The starting design was a 76-residue helical minibinder, modelled against an archaeal DUF1922 domain-containing protein.

Target sequence: MKDRYVVAECPRCHTLLVADARYKSKTCPKCGSRIPIDSLKVIQTARDSREARMILSEAKARRGGVGPKMI

Starting binder sequence: MSNEFSKEELKSLYKFLEKIAKANGLSFEAILKSAAESGDDQSRHLLEEFQEALNNGDVSEAIDIGSILILQYMDD

The predicted pose of the binder on its target:
């Protein structure tokens, strides 16, 4: 696998999350639903934790108009 | 015994991550407890990778993983 992480939306509650592509499912940190990786609404994949953080932070900033503070 | 990080360096790192979490209305300690108590394989794995970065003295990785943990608990 080329990319380790998936930055995505939960299909149930629409919160933004990071999933490790090596697992088959991710439990949403907000709504608690167990979501198959295939069902996530993928925004972008990431090679490592640095890229995953940057993508997730940017995605949160775009939604709120005021981005995460200090990250 | 000694490790890659001194005790003071570890305290500074946790203080920094707590400061970031608080700036976003959260508690980093509470986030860590939630991840540790999760039945979710991925949440436990992410916490394990955070701890591994600390054990290896990898400040950059620890901050990146800690930031992901904070970001996932933020409201959109």
């Amino acid at each position: 696998m080329k990319d380790r992480y998936v930055v995505a939306e939960c299909p149930r509650c629409h919160t933004l999350l990071v999933a490790d592509a090596r697992y088959k499912s991710k439990t949403c940190p907000k709504c608690g639903s167990r979501i198959p990786i295939d069902s996530l609404k993928v925004i972008q994949t990431a090679r490592d934790s640095r890229e995953a953080r940057m993508i997730l932070s940017e995605a949160k900033a775009r939604r709120g108009g005021v981005g995460p503070k200090m990250i | 015994m000694s490790n890659e990080f001194s005790k003071e360096e570890l305290k500074s790192l946790y203080k920094f991550l707590e400061k970031i979490a608080k700036a976003n209305g959260l508690s980093f300690e509470a986030i860590l407890k939630s991840a540790a108590e999760s039945g979710d394989d991925q949440s436990r794995h992410l916490l394990e990778e955070f701890q591994e970065a600390l054990n290896n003295g990898d400040v950059s990785e620890a901050i990146d993983i800690g930031s992901i943990l904070i970001l996932q608990y933020m409201d959109d």

The binder's fourth helix supplied much of the interface: Asp64 paired with target Arg50 and Arg53, while Ile68 and Leu71 lay along the same target helix. The binder's third helix met the region around target Tyr23, and its first helix rested against target Met70 and Ile71. All structures and binding effects described here were predicted by computation, and none was measured.

Round 1 changed binder Glu4, a loop residue with no lasting target contact, to Pro. The variant was predicted to bind about as tightly as the starting design, which remained the incumbent. Proline likewise stayed clear of the target.

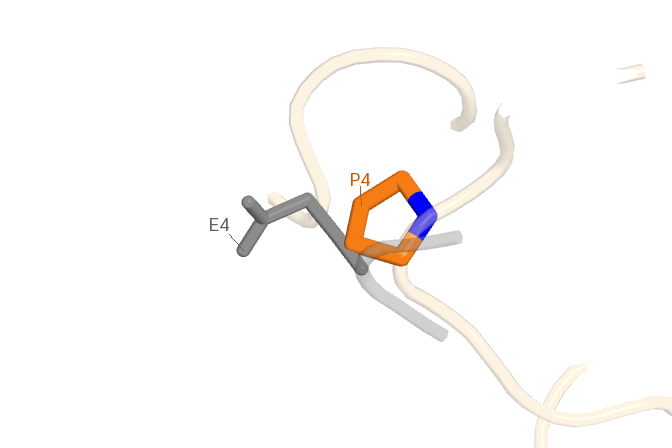
Glu4 to Pro, with no target residue in range; close-ups show old side chains in gray, new ones in orange and target residues in blue. The close-ups each come from a single predicted structure, whose polar contacts are dashed; the text follows the consensus of the predictions, so the two can differ.

Round 2 changed binder Gln72 to Asn. On the fourth helix, the glutamine had touched target Leu17 and Pro29 and hydrogen-bonded to Lys26 and the Val18 backbone. The computed verdict for binding was improvement, and the variant became the incumbent. Asn72 kept the Leu17 and Val18 contacts, while binder Leu71 gained target Arg53 and binder Tyr73 gained target Pro29. The shorter amide may have let its neighbours settle closer.

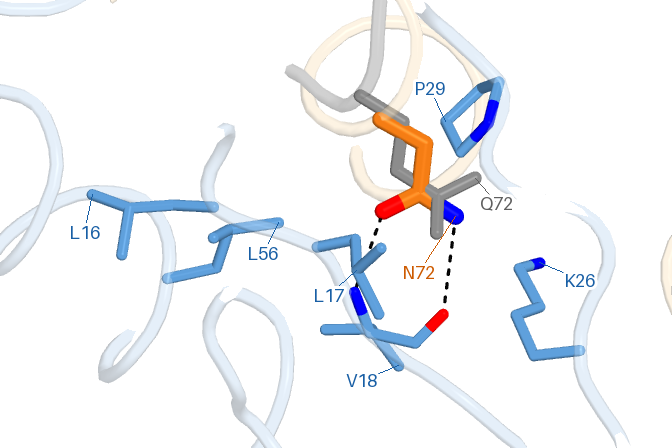
Gln72 to Asn, with target Leu17, Val18, Lys26 and Pro29.

Round 3 changed binder Gln51, on the third helix and outside the interface, to Glu. This left the predicted affinity about level, and the incumbent stood. The added charge found no partner on the target.

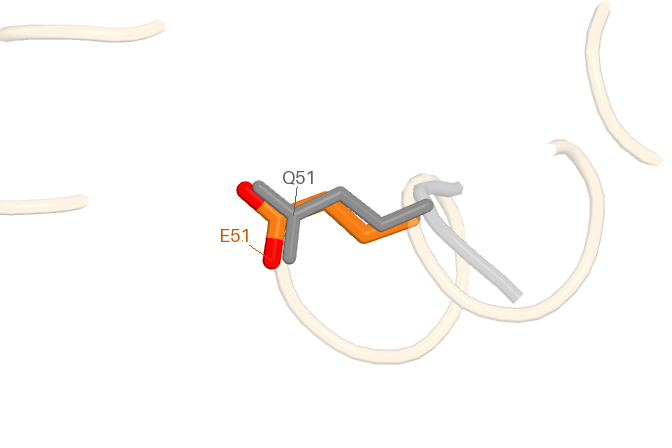
Gln51 to Glu, with no target residue nearby.

Round 4 changed binder Met1 to Ser, Glu8 to Lys (first helix) and Leu47 to Ala (third helix). None had engaged the target. All told, the variant was predicted to bind more strongly, and all three changes were carried forward. The new residues made no persistent contacts either, and binder Tyr73 left target Pro29, so the contacts did not explain the gain.

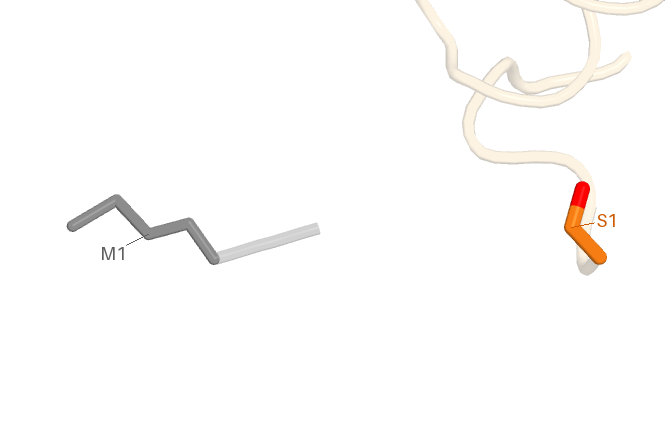
Met1 to Ser, with the old binder overlaid on the new pose and no target residue nearby.

Round 5 changed binder Ala30, a second-helix residue off the interface, to Ser. The modelled complex was about as tight as that of the incumbent, which was retained. Serine did not engage the target, although binder Tyr73 returned to target Pro29.

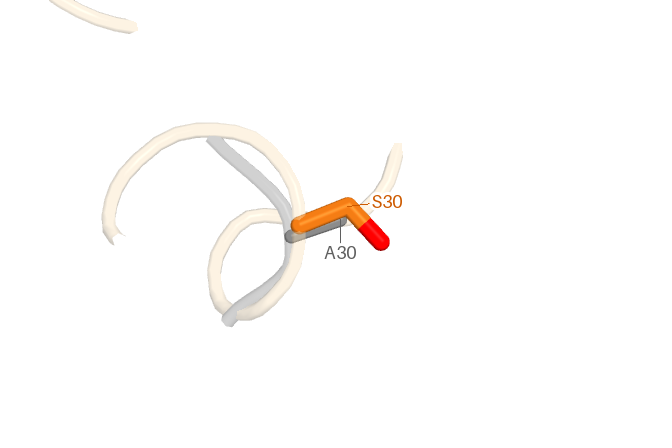
Ala30 to Ser, with no target residue in range.

Round 6 changed binder Gln42 to Ile, Leu71 to Phe and Asp76 to Met. Gln42, on the third helix, had hydrogen-bonded to the target backbone at Asp20 and Ser25. Leu71 had nestled among target Arg53, Leu56, Ser57, Lys60, Pro68 and Ile71, and the terminal Asp76 had formed salt bridges with target Lys60 and Arg63. The predicted verdict was severe impairment, and the incumbent stood. The variant could not be placed reliably on the target. Lost polar bonds or crowding by the ring were plausible causes, but could not be separated.

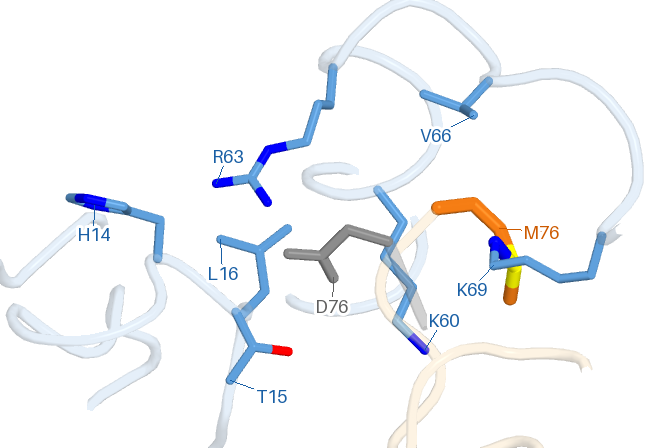
Asp76 to Met, with target Thr15, Leu16, Lys60 and Arg63.

Round 7 changed binder Leu46 to Lys, Ile65 to Lys and Leu71 to Phe. The first two had only grazed target Tyr5 and Ser49, respectively, whereas Leu71 lay between the target's helix and tail. These changes sharply lowered the predicted affinity and were discarded. The binder sat differently, with none of the new residues in stable contact. Added positive charge may have suited this arginine- and lysine-rich surface poorly, and phenylalanine may have been too bulky.

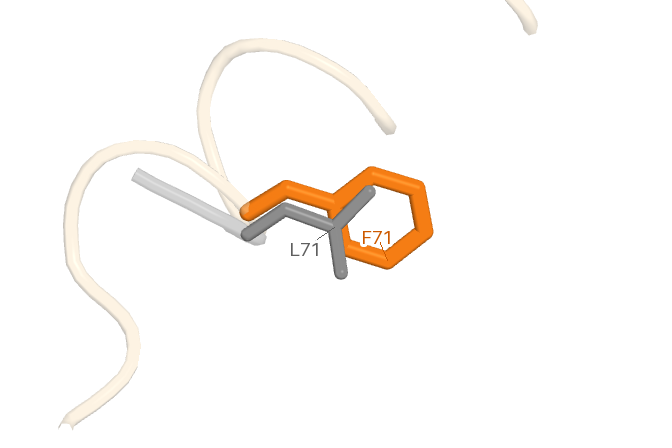
Leu71 to Phe, with the old binder overlaid on the new pose and no target residue in range.

Round 8 changed binder Gln42 to Asp, Ser43 to Thr and Asn72 back to Gln. Gln42 had bonded to target Asp20 and Ser25, Ser43 had brushed target Lys26, and Asn72 had held target Leu17 and Val18. Overall, predicted binding was little different, and the incumbent stayed. Asp42 hydrogen-bonded to target Thr27 instead, Thr43 brushed that same residue, and Gln72 regained target Lys26 and Pro29. The new bonds may have offset the reversal of round 2.

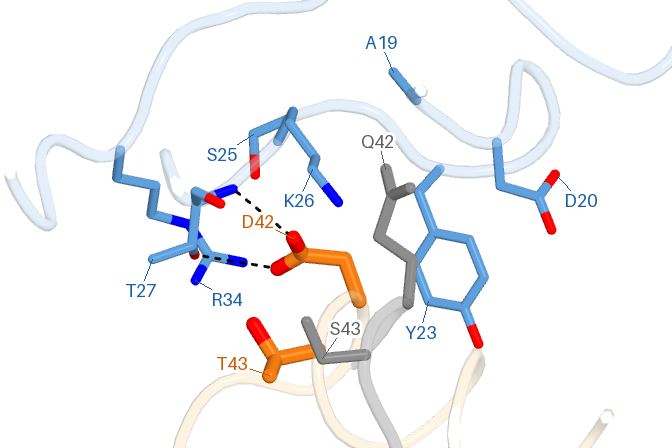
Gln42 to Asp and Ser43 to Thr, with target Asp20, Tyr23, Lys26 and Thr27.

Round 9 changed binder Gln42 to Ser, Glu49 to Arg and Ile68 to Asp. Gln42 had bonded to the target backbone, Glu49 had paired with target Arg4, and Ile68 had leaned on target Val18, Ser49 and Arg53. The complex was predicted to be far less tight, and the changes were dropped. No dependable binding arrangement emerged. Arginine could have repelled target Arg4, and aspartate would have been costly to bury beside target Val18.

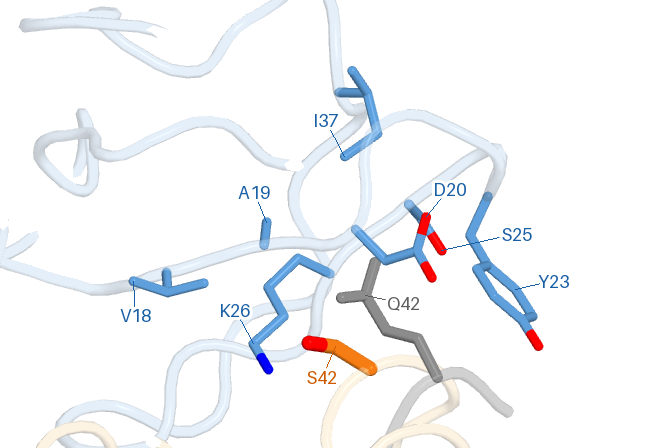
Gln42 to Ser, with the variant overlaid on the earlier pose beside target Asp20, Tyr23, Ser25 and Lys26.

Round 10 changed binder Asp64 to Thr, Leu71 to Phe and Asp76 to Val. Asp64 had paired with target Arg50 and Arg53, Asp76 with target Lys60 and Arg63, and Leu71 had packed against the same helix. The computed verdict was strong impairment, so the incumbent remained. Thr64 and Val76 stayed in contact but lacked those salt bridges. Phe71 met target Met70 rather than Ile71, from which binder Ile20 and Ile70 also parted. Lost charge pairing and disturbed packing of the target's tail may both have contributed.

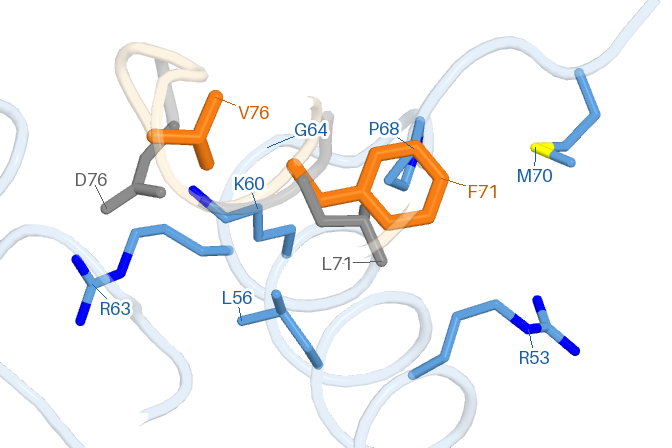
Leu71 to Phe and Asp76 to Val, with target Arg53, Leu56, Lys60, Arg63 and Met70.

Round 11 changed binder Leu46 to Phe, Asp64 to Tyr and Ile70 to Val. On the target, these had respectively grazed Tyr5, paired with Arg50 and Arg53, and touched Ile71. The changes roughly preserved the predicted affinity and were not adopted. Phe46 reached target Tyr5 and Asp20, Tyr64 lay against target Ser49 and Arg50, and Val70 kept its partner. Extra packing perhaps compensated for the missing salt bridges.

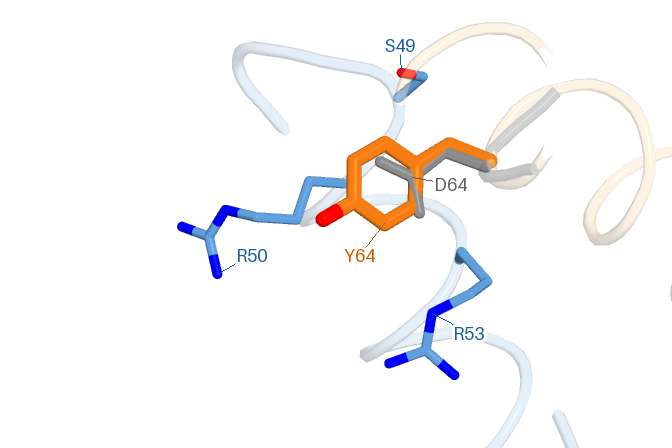
Asp64 to Tyr, with target Ser49, Arg50 and Arg53.

Round 12 changed binder Gln42 to Asp, Ile65 to Leu and Asp76 to Glu. Gln42 had bonded to target Asp20 and Ser25, Ile65 had skimmed target Ser49, and Asp76 had paired with target Lys60 and Arg63. On balance, the variant was expected to bind much as before, and the incumbent held. Asp42 bonded to the target Thr27 backbone, Leu65 settled against target Ser49, and Glu76 kept the salt bridges, suggesting an even exchange.

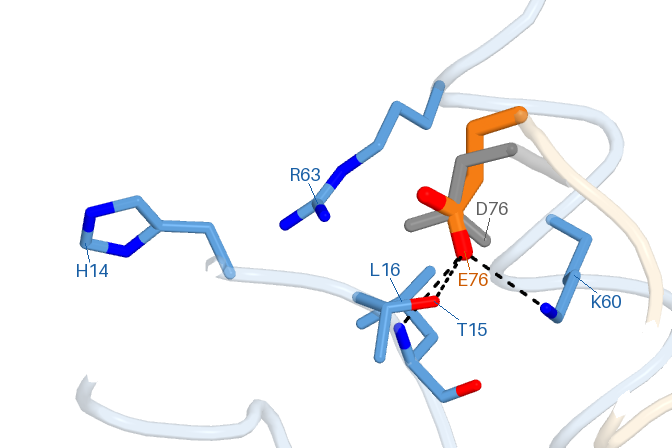
Asp76 to Glu, with target Thr15, Leu16, Lys60 and Arg63.

Round 13 changed binder Asp64 to Glu, Ile68 to Leu and Leu71 to Gln. All three had lain along the target helix and touched its Arg53. The modelled complex was much weaker than that of the incumbent, which was kept. The binder shifted, bringing Glu64 to target Leu17 and Val18, Leu68 to target Tyr5, and Gln71 to target Asp20 and Tyr23. Its first helix lost target Met70 and Ile71. A polar amide probably suited the leucine's site poorly, though the other changes may have shared the blame.

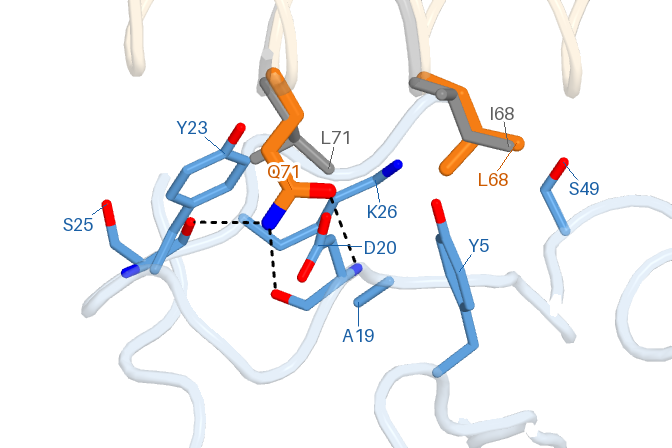
Leu71 to Gln and Ile68 to Leu, with the old binder overlaid on the new pose near target Tyr5, Asp20 and Tyr23.

Round 14 changed binder Leu13 to Ile, Asp41 to Pro and Asp76 to Asn. Leu13, on the first helix, had lain outside the interface, Asp41 had touched target Tyr23, and Asp76 had engaged target Thr15, Leu16, Lys60 and Arg63. The changes raised the predicted affinity, giving a new incumbent. Ile13 remained off the interface and Pro41 kept target Tyr23. Asn76 gave up the salt bridges but hydrogen-bonded to target Lys60 and, through its backbone, to target Thr15 and Leu16. Binder Asp75 gained a salt bridge with target Lys30. The rearranged terminus may have helped, as may proline's rigidity at the start of the third helix, but no change was isolated.

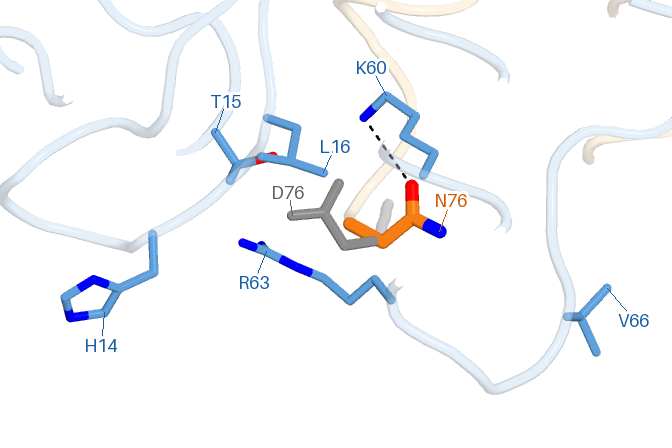
Asp76 to Asn, with target Thr15, Leu16, Lys60 and Arg63.

Round 15 changed binder Lys19, which had rested on target Met70 from the first helix, to Glu. The predicted verdict was essentially no change, and lysine was retained. Glutamate only brushed the methionine, suggesting that this contact mattered little.

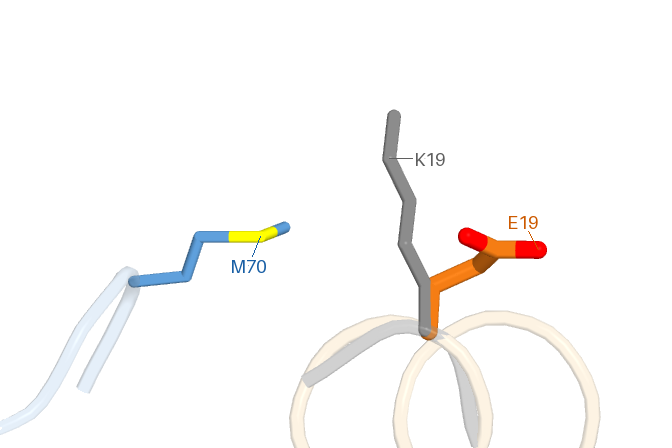
Lys19 to Glu, with target Met70.

Round 16 changed binder Ala23 to Met, Leu71 to Pro and Asp75 to Arg. Ala23 had skimmed target Lys69 and Met70, Leu71 had filled its site beside target Leu56, and Asp75 had paired with target Lys30. Altogether, the variant was predicted to bind far more weakly and was set aside. In a different pose, the Met23 backbone bonded to target Arg34, Pro71 met target Tyr23, and Arg75 had no stable partner. Proline may have distorted the fourth helix, and arginine may have repelled target Lys30.

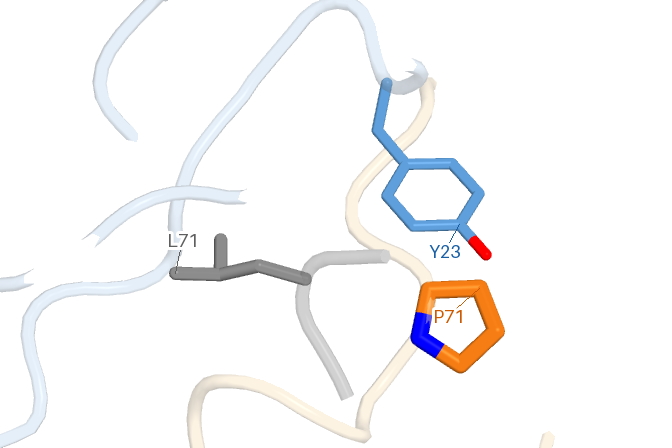
Leu71 to Pro, with the old binder overlaid on the new pose beside target Tyr23.

Round 17 changed binder Asp75, the terminal-loop partner of target Lys30, to Pro. The complex was predicted to be about as tight as before, and the incumbent stayed. The Pro75 backbone hydrogen-bonded to the same lysine, perhaps making up for the salt bridge.

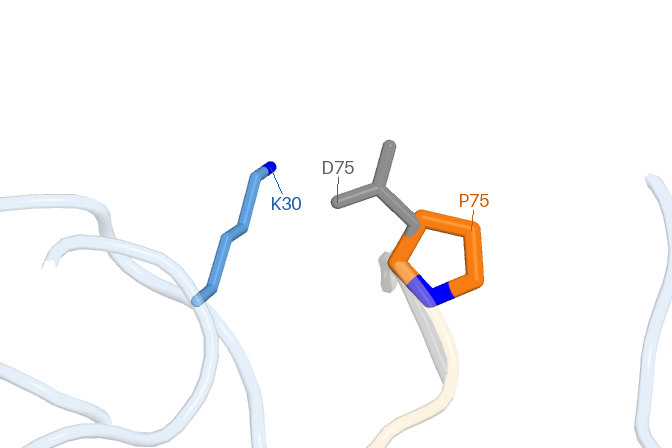
Asp75 to Pro, with target Lys30.

The best design came from round 14 and was predicted to bind far better than the start, with a confidently modelled interface. It carried Met1 to Ser, Glu8 to Lys, Leu13 to Ile, Asp41 to Pro, Leu47 to Ala, Gln72 to Asn and Asp76 to Asn.

Final binder sequence: SSNEFSKKELKSIYKFLEKIAKANGLSFEAILKSAAESGDPQSRHLAEEFQEALNNGDVSEAIDIGSILILNYMDN

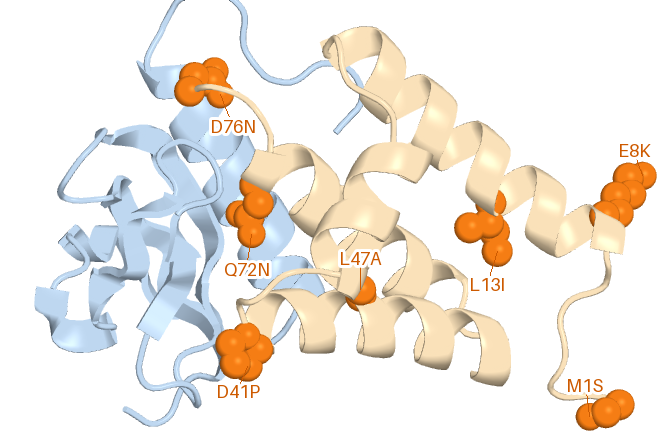
The final complex, with the target in pale blue, the binder in pale orange and side chains differing from the start as orange spheres.

The predictions favored an aliphatic anchor on the binder's fourth helix, with Ile68 against target Val18 and Arg53 and Leu71 between the target's helix and tail. Every variant with Phe, Gln or Pro at binder position 71, or Asp or Leu at 68, fared far worse, although each also carried other changes.

Around that anchor, they favored polar binder residues able to bond to the target backbone: Gln or Asp at 42, Asn at 72 (the only change that helped when tested alone), and Asn or an acid at 76. Binder position 64 accommodated Asp or, alongside other changes, Tyr, so its salt bridges appeared replaceable. The predictions disfavored combinations that put hydrophobic residues at binder positions 42 or 76, or positive charges at 46, 49, 65 or 75, facing this largely basic surface.